Side-chain substitutions in a minibinder against a MerR family regulator

The target is a MerR family DNA-binding transcriptional regulator from Actinomycetes, or possibly one domain of it: MRIGELSRRTGIPIRMLRYYEERGLLTPQRAPSGYRHYQEADVEQATLVSSLVRSGLPTRLILPLLRDKQLNPMDRDETDDGGDDLVALFAAEFARLDSQVKCLSFSRNAVQQHLRQLRATRVGHTPTGT

The starting design is a helical minibinder of 84 residues: SDEFWNDFYERANAALALEEANGFGDEETLEAYADLQVRMERAVAANPGGDVLEDITEDYYRSLREEMTPEQFARFLELVEERR

Predicted starting complex, target first:
Amino acid sequence: MRIGELSRRTGIPIRMLRYYEERGLLTPQRAPSGYRHYQEADVEQATLVSSLVRSGLPTRLILPLLRDKQLNPMDRDETDDGGDDLVALFAAEFARLDSQVKCLSFSRNAVQQHLRQLRATRVGHTPTGT
Amino acid sequence: SDEFWNDFYERANAALALEEANGFGDEETLEAYADLQVRMERAVAANPGGDVLEDITEDYYRSLREEMTPEQFARFLELVEERR
């Protein structure tokens, strides 16, 4: 099928599907005419990629995760160093995001404290609610 | 959130439908892409750690610049600025 039909079947915008291809998340075949040709398996692939993108994962984690989910489970047993690499990648991203959440929470709380003080002094009465 | 992505998918597909029917010379097509651009920019600003959404926003902008004439792209930028 061509990219337009893949977009209609999945609901994914064409420019999103082109983005997936550019990042190696979707790999169409070339027809003899030189046009991109998508298989039925690409419908499932595009849908899976879309779900991972919408979950908030960065692209650098999506490709390793797709390879892990699509490989034979026997290839991913306890002796596969690839599994440990994936855990390390996710642990690093979790730590980075956790640090950002903590910084944002600190700043939000400081702004909230000053907002409460400003409201109390400017309207001449105690603000309602919590 | 799923609400953002559902809205984004609907708007992106609607903008493409206008583009296919009327082209980039049509004001409604340019307005649809300008609305989409501002919504993506606001979503990126609300989620500064979201590198996928930032990449997609940049790819959309680049693609429109490459596909539009300089006059159409200039009009698109005016419409974007009006919506900011």

The site combines a largely nonpolar patch, formed by target Pro13, Met16, Tyr19 and Val53, with charged residues that include target Arg15, Arg18, Glu22, Arg23, Arg54 and Arg60. The binder meets it mainly through helices 1 and 3. All structures and effects on binding described here come from computation, not from experiment. Each round modifies the running best, initially the starting design, and is compared with it.

1. With Asp2 to Trp, Trp5 to Phe and Asn6 to Val present, predicted binding appears greatly diminished. All three original residues engage target Arg54 from helix 1: Asp2 by a salt bridge, Asn6 by a hydrogen bond, and Trp5 by packing that extends to target Met16 and Val53. The variant cannot be placed reliably, and this round does not separate the three effects.

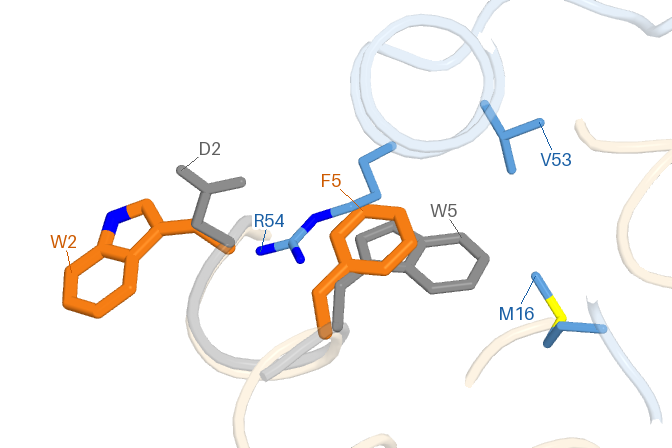
Binder Asp2 to Trp and Trp5 to Phe are overlaid on the earlier pose near target Met16, Val53 and Arg54, with old side chains gray, new ones orange and target residues blue. Here and below, any dashes link polar atoms that lie close in one sampled model; the text counts only contacts that most of the models share.

2. Once Leu16 to Phe, Glu19 to Gln and Asp55 to Ile are introduced, the modelled interaction weakens sharply. In the running best, binder Leu16 rests against target Ile14, Glu19 pairs with target Arg15, and Asp55 touches target Tyr19 while pairing with Arg23. No dependable pose emerges, perhaps because two acids facing arginines are removed together.

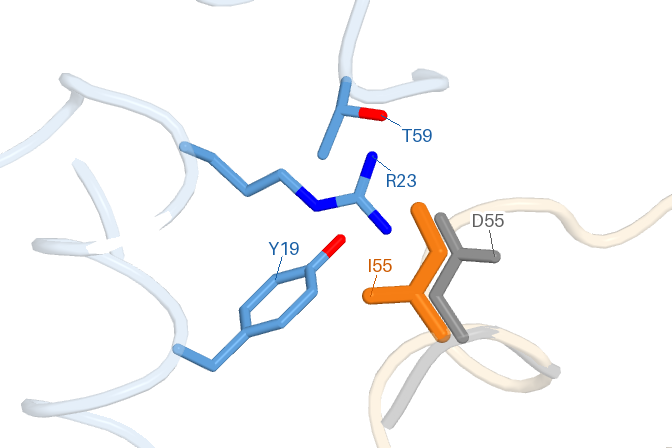
Binder Asp55 to Ile is overlaid near target Tyr19, Arg23 and Thr59.

3. The Trp5 to Phe variant is assessed against the running best, and its predicted binding is judged far worse. Phenylalanine is aromatic but smaller than tryptophan and has no ring NH, so it may fit target Met16, Val53 and Arg54 less well, although its placement is uncertain. This substitution alone could account for round 1.

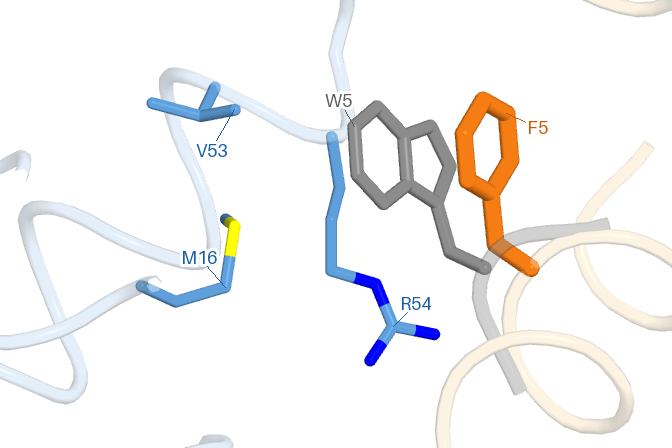
Binder Trp5 to Phe is superimposed beside target Met16, Val53 and Arg54.

4. Introducing Tyr60 to Leu into the binder leaves its predicted affinity about unchanged, and the substitution is not retained. Leucine, like tyrosine, lies against target Arg15 from helix 3, so an aromatic ring seems unnecessary. Elsewhere, at no evident net cost, binder Tyr33 loses its hydrogen bond to target Arg15, Asp51 its salt bridge to target Arg60, and Val52 its contact with target Thr59.

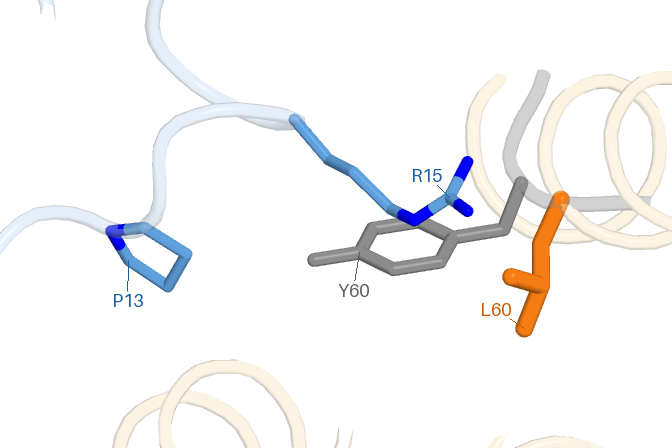
Binder Tyr60 to Leu is shown with target Pro13 and Arg15.

5. Computed binding after Asp2 to Thr, Tyr60 to Gln and Leu64 to Met is far worse than that of the running best. The binder gives up the charge that pairs with target Arg54 and alters two neighbours of target Arg15, of which Leu64 only grazes it. With no trustworthy model of the complex, the loss cannot be apportioned.

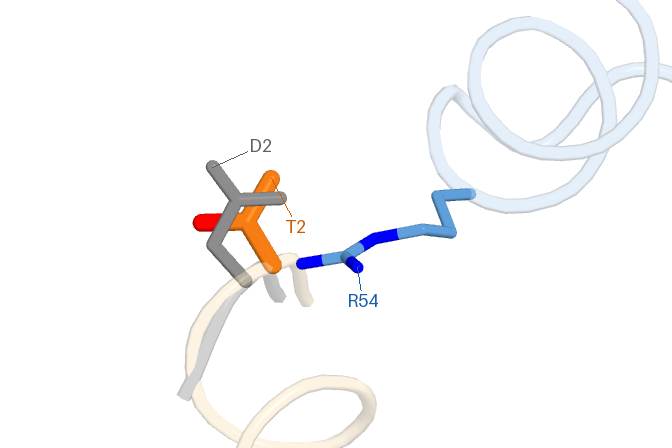
Binder Asp2 to Thr is overlaid near target Arg54.

6. In the presence of Leu16 to Tyr, Val52 to Tyr and Ile56 to Gly, modelled binding appears much diminished. Binder Leu16 originally meets target Ile14, Val52 sits among target Tyr19, Val53, Pro58 and Thr59, and Ile56 covers target Met16 and Tyr19. The new geometry is unresolved, but the tyrosines may crowd the interface, while glycine removes a side chain and tends to destabilize helices.

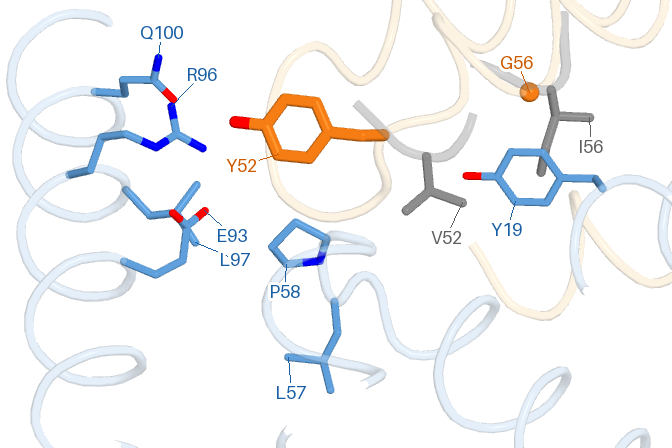
Binder Val52 to Tyr and Ile56 to Gly are overlaid near target Tyr19, Pro58 and Arg96.

7. Once Ile56 to Met is introduced, the predicted interaction persists essentially unaltered, so isoleucine stays. Methionine reaches the same target residues, Met16 and Tyr19, from helix 3. This suggests that a flexible nonpolar side chain serves here about as well as a branched one.

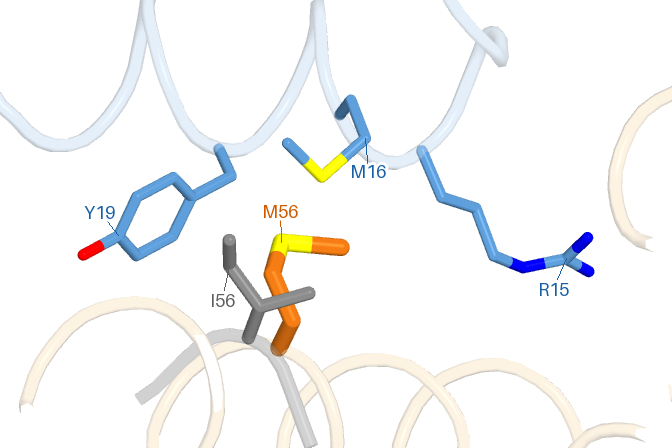
Binder Ile56 to Met is shown with target Arg15, Met16 and Tyr19.

8. Set against the running best, the Asp2 to Asn variant is judged far worse in predicted binding. Asparagine keeps the approximate size of aspartate but cannot form its salt bridge with target Arg54, and no convincing pose is found. The negative charge therefore seems important, which may also bear on rounds 1 and 5.

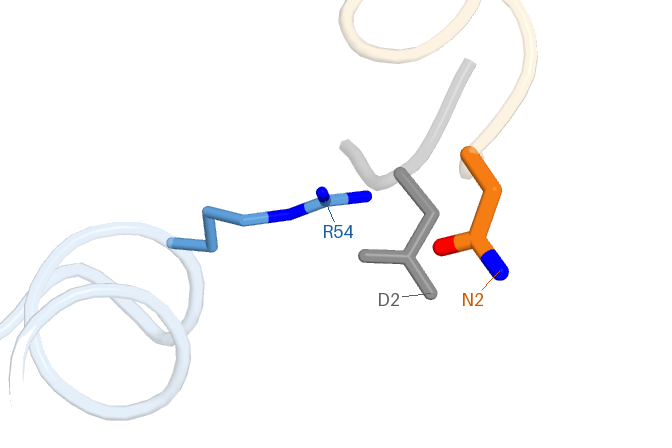
Binder Asp2 to Asn is superimposed beside target Arg54.

9. Introducing Asp51 to Tyr, Val52 to His and Asp55 to Trp greatly decreases the binder's expected affinity. Bulky rings replace compact side chains where the start of helix 3 meets target Tyr19 and Pro58, and the acids paired with target Arg60 and Arg23 disappear. Either crowding or lost charge could explain why the variant has no well-defined placement.

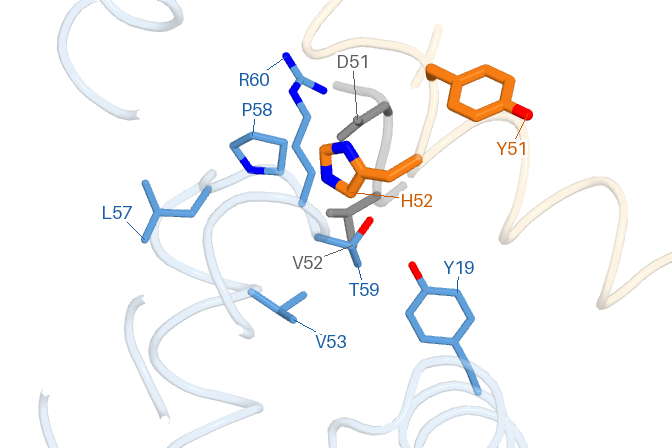
Binder Asp51 to Tyr and Val52 to His are overlaid near target Tyr19, Pro58 and Arg60.

10. Predicted binding after Trp5 to Phe, Glu31 to Ala and Gln37 to Met is far worse than that of the running best. Binder Glu31 and Gln37, in helix 2, make no consistent target contact in the running best. The variant's pose is unreliable, and the simplest reading is that the two added substitutions fail to offset the loss seen in round 3.

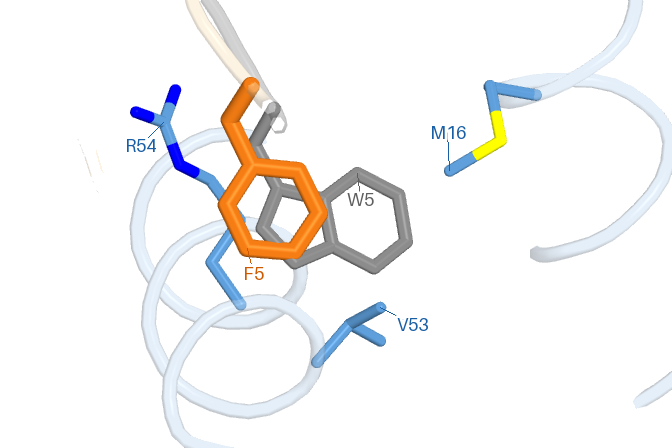
Binder Trp5 to Phe is overlaid near target Met16, Val53 and Arg54.

11. With Asp2 to Met, Glu19 to Arg and Tyr60 to Trp present, computed binding appears severely diminished. The binder loses acidic partners for target Arg54 and Arg15, and gains a positive charge and a larger ring at positions facing the latter. Repulsion may add to the damage, though there is no credible pose in which to check this.

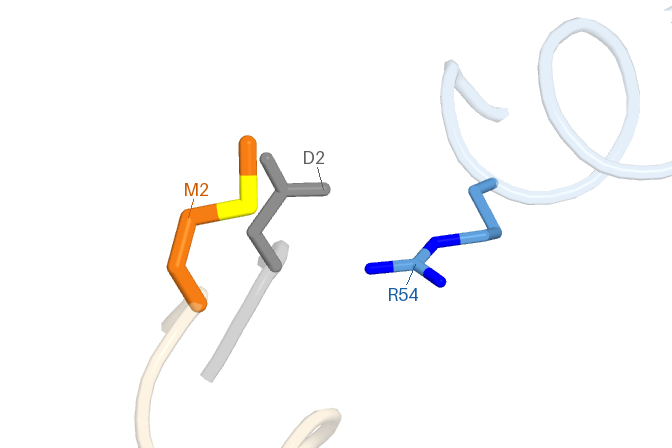
Binder Asp2 to Met is superimposed beside target Arg54.

12. Once Tyr60 to Asp is introduced, the modelled interaction weakens. Packing against target Arg15 gives way to a salt bridge, and binder Tyr33 loses its hydrogen bond to that arginine. Since the same bond disappears without net penalty in round 4, the likelier cause is the loss of nonpolar surface, which tyrosine and leucine both supply.

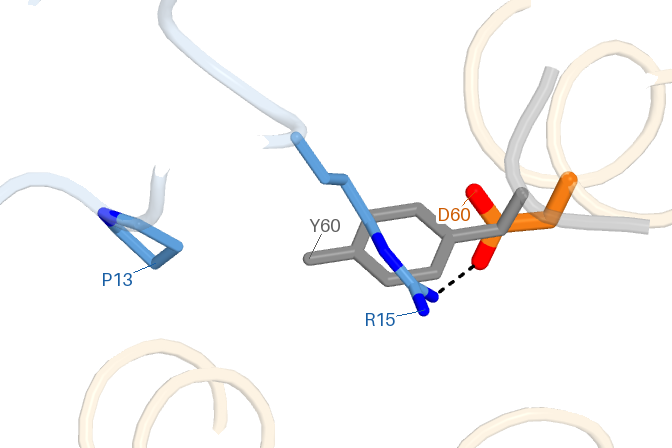
Binder Tyr60 to Asp is shown with target Pro13 and Arg15.

13. The Ile56 to Val variant is compared with the running best, and its predicted binding is judged equivalent. Although one carbon smaller, valine still contacts target Met16 and Tyr19, supporting the view that this position accepts various aliphatic side chains. The starting design remains the running best.

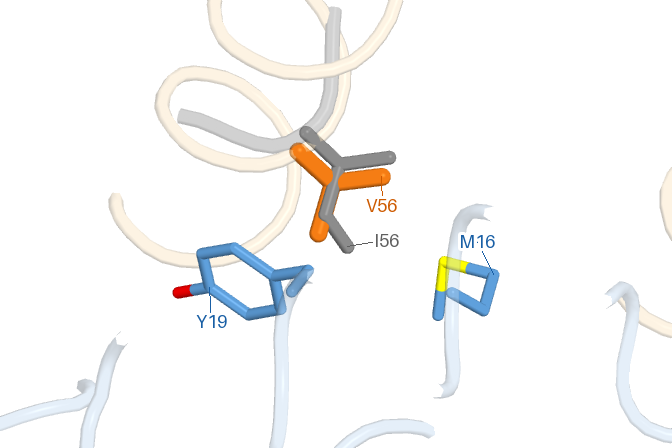
Binder Ile56 to Val is shown with target Met16 and Tyr19.

14. Introducing Tyr33 to Lys into the binder sharply decreases its predicted affinity. The tyrosine reaches from helix 2 to hydrogen-bond with target Arg15, but round 4 suggests that this bond is dispensable. Lysine may instead repel the arginine or disturb the binder's own packing; the modelled complex is too uncertain to tell.

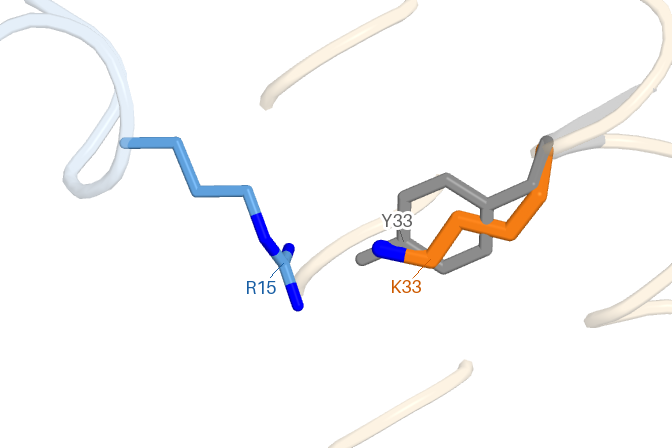
Binder Tyr33 to Lys is overlaid near target Arg15.

15. Expected binding after Tyr9 to His, Asp51 to Phe and Ile56 to Ala is far worse than that of the running best. Binder Tyr9, in helix 1, lies across target Gly11, Ile12, Pro13 and Met16 and hydrogen-bonds to target Ser50. The variant, whose pose is doubtful, shrinks this ring, removes the partner of target Arg60 and offers less surface to target Met16 and Tyr19. Any of these could contribute.

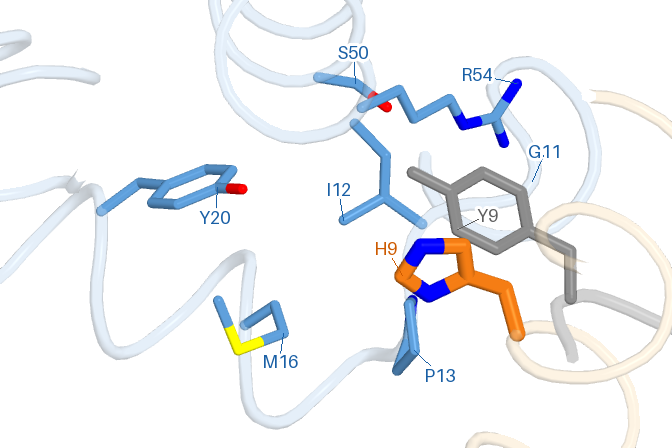
Binder Tyr9 to His is shown with target Ile12, Pro13, Met16 and Ser50.

16. In the presence of Tyr9 to Thr, predicted binding appears greatly diminished. No reliable arrangement is obtained. Threonine keeps a hydroxyl but is probably too short to reach target Ser50 or cover the surface around target Pro13. Together with round 15, this suggests a need for the full length of tyrosine.

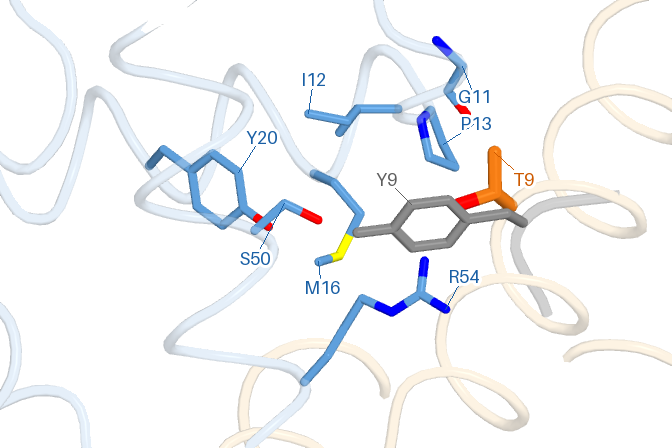
Binder Tyr9 to Thr is overlaid near target Ile12, Pro13, Met16 and Ser50.

17. Once Asp51 to Glu, Ile56 to Val and Asp59 to Phe are introduced, the modelled interaction strengthens greatly, and all three are carried forward. Binder Asp59 sits near the like charge of target Glu22, whereas Phe59 lies against target Arg18, Tyr19 and Glu22. Binder Glu51 trades contacts with target Pro58 and Arg60 for a salt bridge to target Arg96, and Val56 keeps the partners of isoleucine. Elsewhere, binder Tyr9 and Ser63 gain hydrogen bonds to target Tyr20 and Arg15 respectively, binder Tyr60 reaches target Met16, and binder Val52 leaves target Thr59. As valine alone is neutral, replacing repulsion with packing at position 59 is a plausible cause, but its effect is not isolated from that of Glu51.

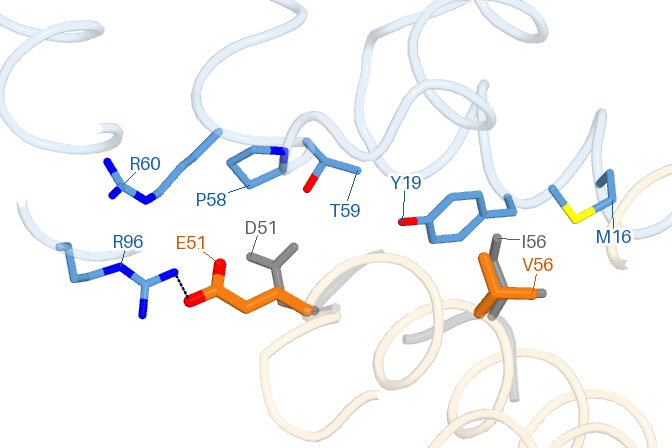
Binder Asp51 to Glu and Ile56 to Val are shown with target Met16, Tyr19, Arg60 and Arg96.

18. The Gly50 to Leu variant is assessed against the new running best, and its predicted binding is judged better, so it is retained. The loop glycine has no persistent target contact, whereas leucine rests on target Gly56. The backbone of binder Gly49 gains a hydrogen bond to target Arg96, binder Glu51 meets target Pro58, and binder Val52 shifts from target Pro58 to Gly56. The gain probably reflects both added nonpolar contact and this local adjustment.

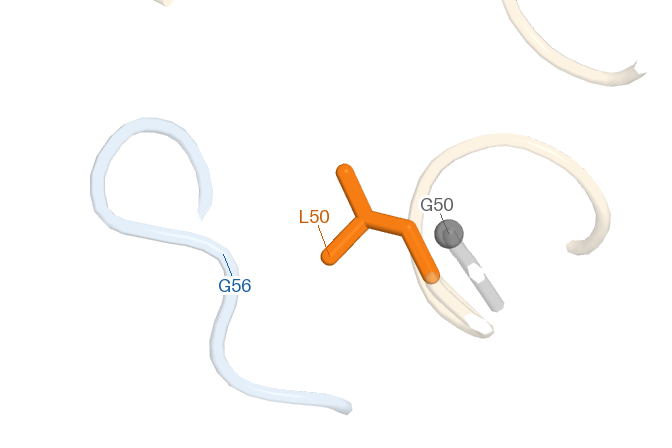
Binder Gly50 to Leu is shown with target Gly56.

19. Introducing Glu67 to Gln into the binder leaves its computed affinity about the same, and glutamate stays. Salt bridges from this helix 3 residue to target Arg15 and Arg18 give way to a hydrogen bond with Arg15, and binder Ser63 loses a hydrogen bond to target Arg18. The contacts do not explain why these losses cost so little.

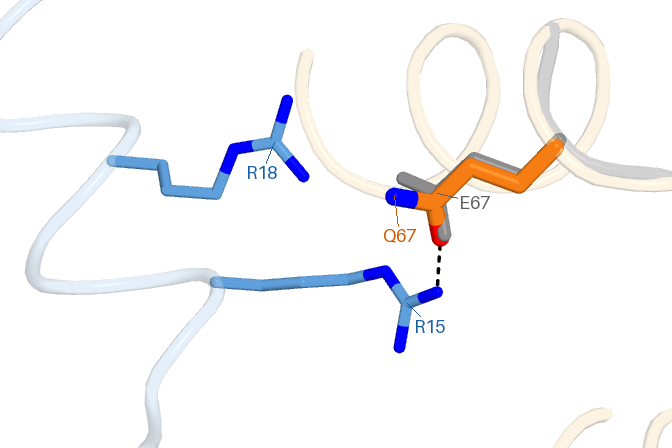
Binder Glu67 to Gln is shown with target Arg15 and Arg18.

The best design overall comes from round 18 and is predicted, with a confidently modelled interface, to bind far better than the start. It carries Gly50 to Leu, Asp51 to Glu, Ile56 to Val and Asp59 to Phe: SDEFWNDFYERANAALALEEANGFGDEETLEAYADLQVRMERAVAANPGLEVLEDVTEFYYRSLREEMTPEQFARFLELVEERR

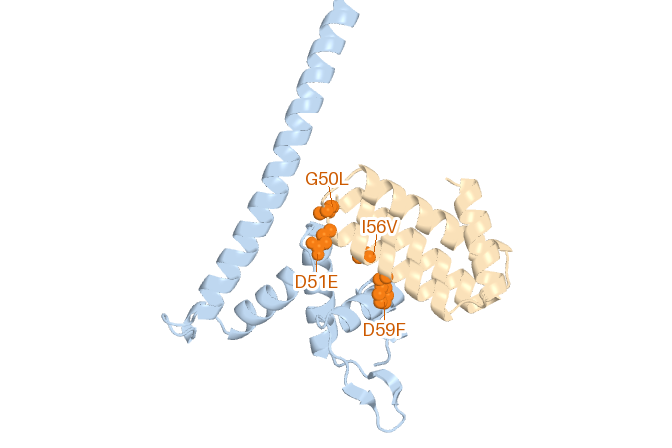
The final complex is shown with the target pale blue, the binder pale orange and side chains that differ from the start as orange spheres.

The predictions favor a binder whose first helix offers an acid at position 2 to target Arg54, tryptophan at 5 to target Val53 and Arg54, and tyrosine at 9 to target Ile12 and Pro13. In the final model both rings also form hydrogen bonds, Trp5 to the backbone of target Arg54 and Tyr9 to target Tyr20 and Ser50. Around target Arg15, they favor keeping binder Tyr33 and a side chain with nonpolar bulk at 60, while the charge at 67 appears optional.

Along helix 3 and the loop before it, the preferred binder has leucine at 50 against target Gly56, and valine, isoleucine or methionine at 56 against target Met16 and Tyr19. Phenylalanine at 59 and glutamate at 51 are supported only in combination, and the latter's partner varies, being target Arg60 in the final model. The predictions argue against neutralizing binder Asp2, shrinking Trp5 or Tyr9, and placing lysine at 33 or aspartate at 60. Less directly, they disfavor an acid facing target Glu22 and a cluster of bulky rings at binder positions 51, 52 and 55.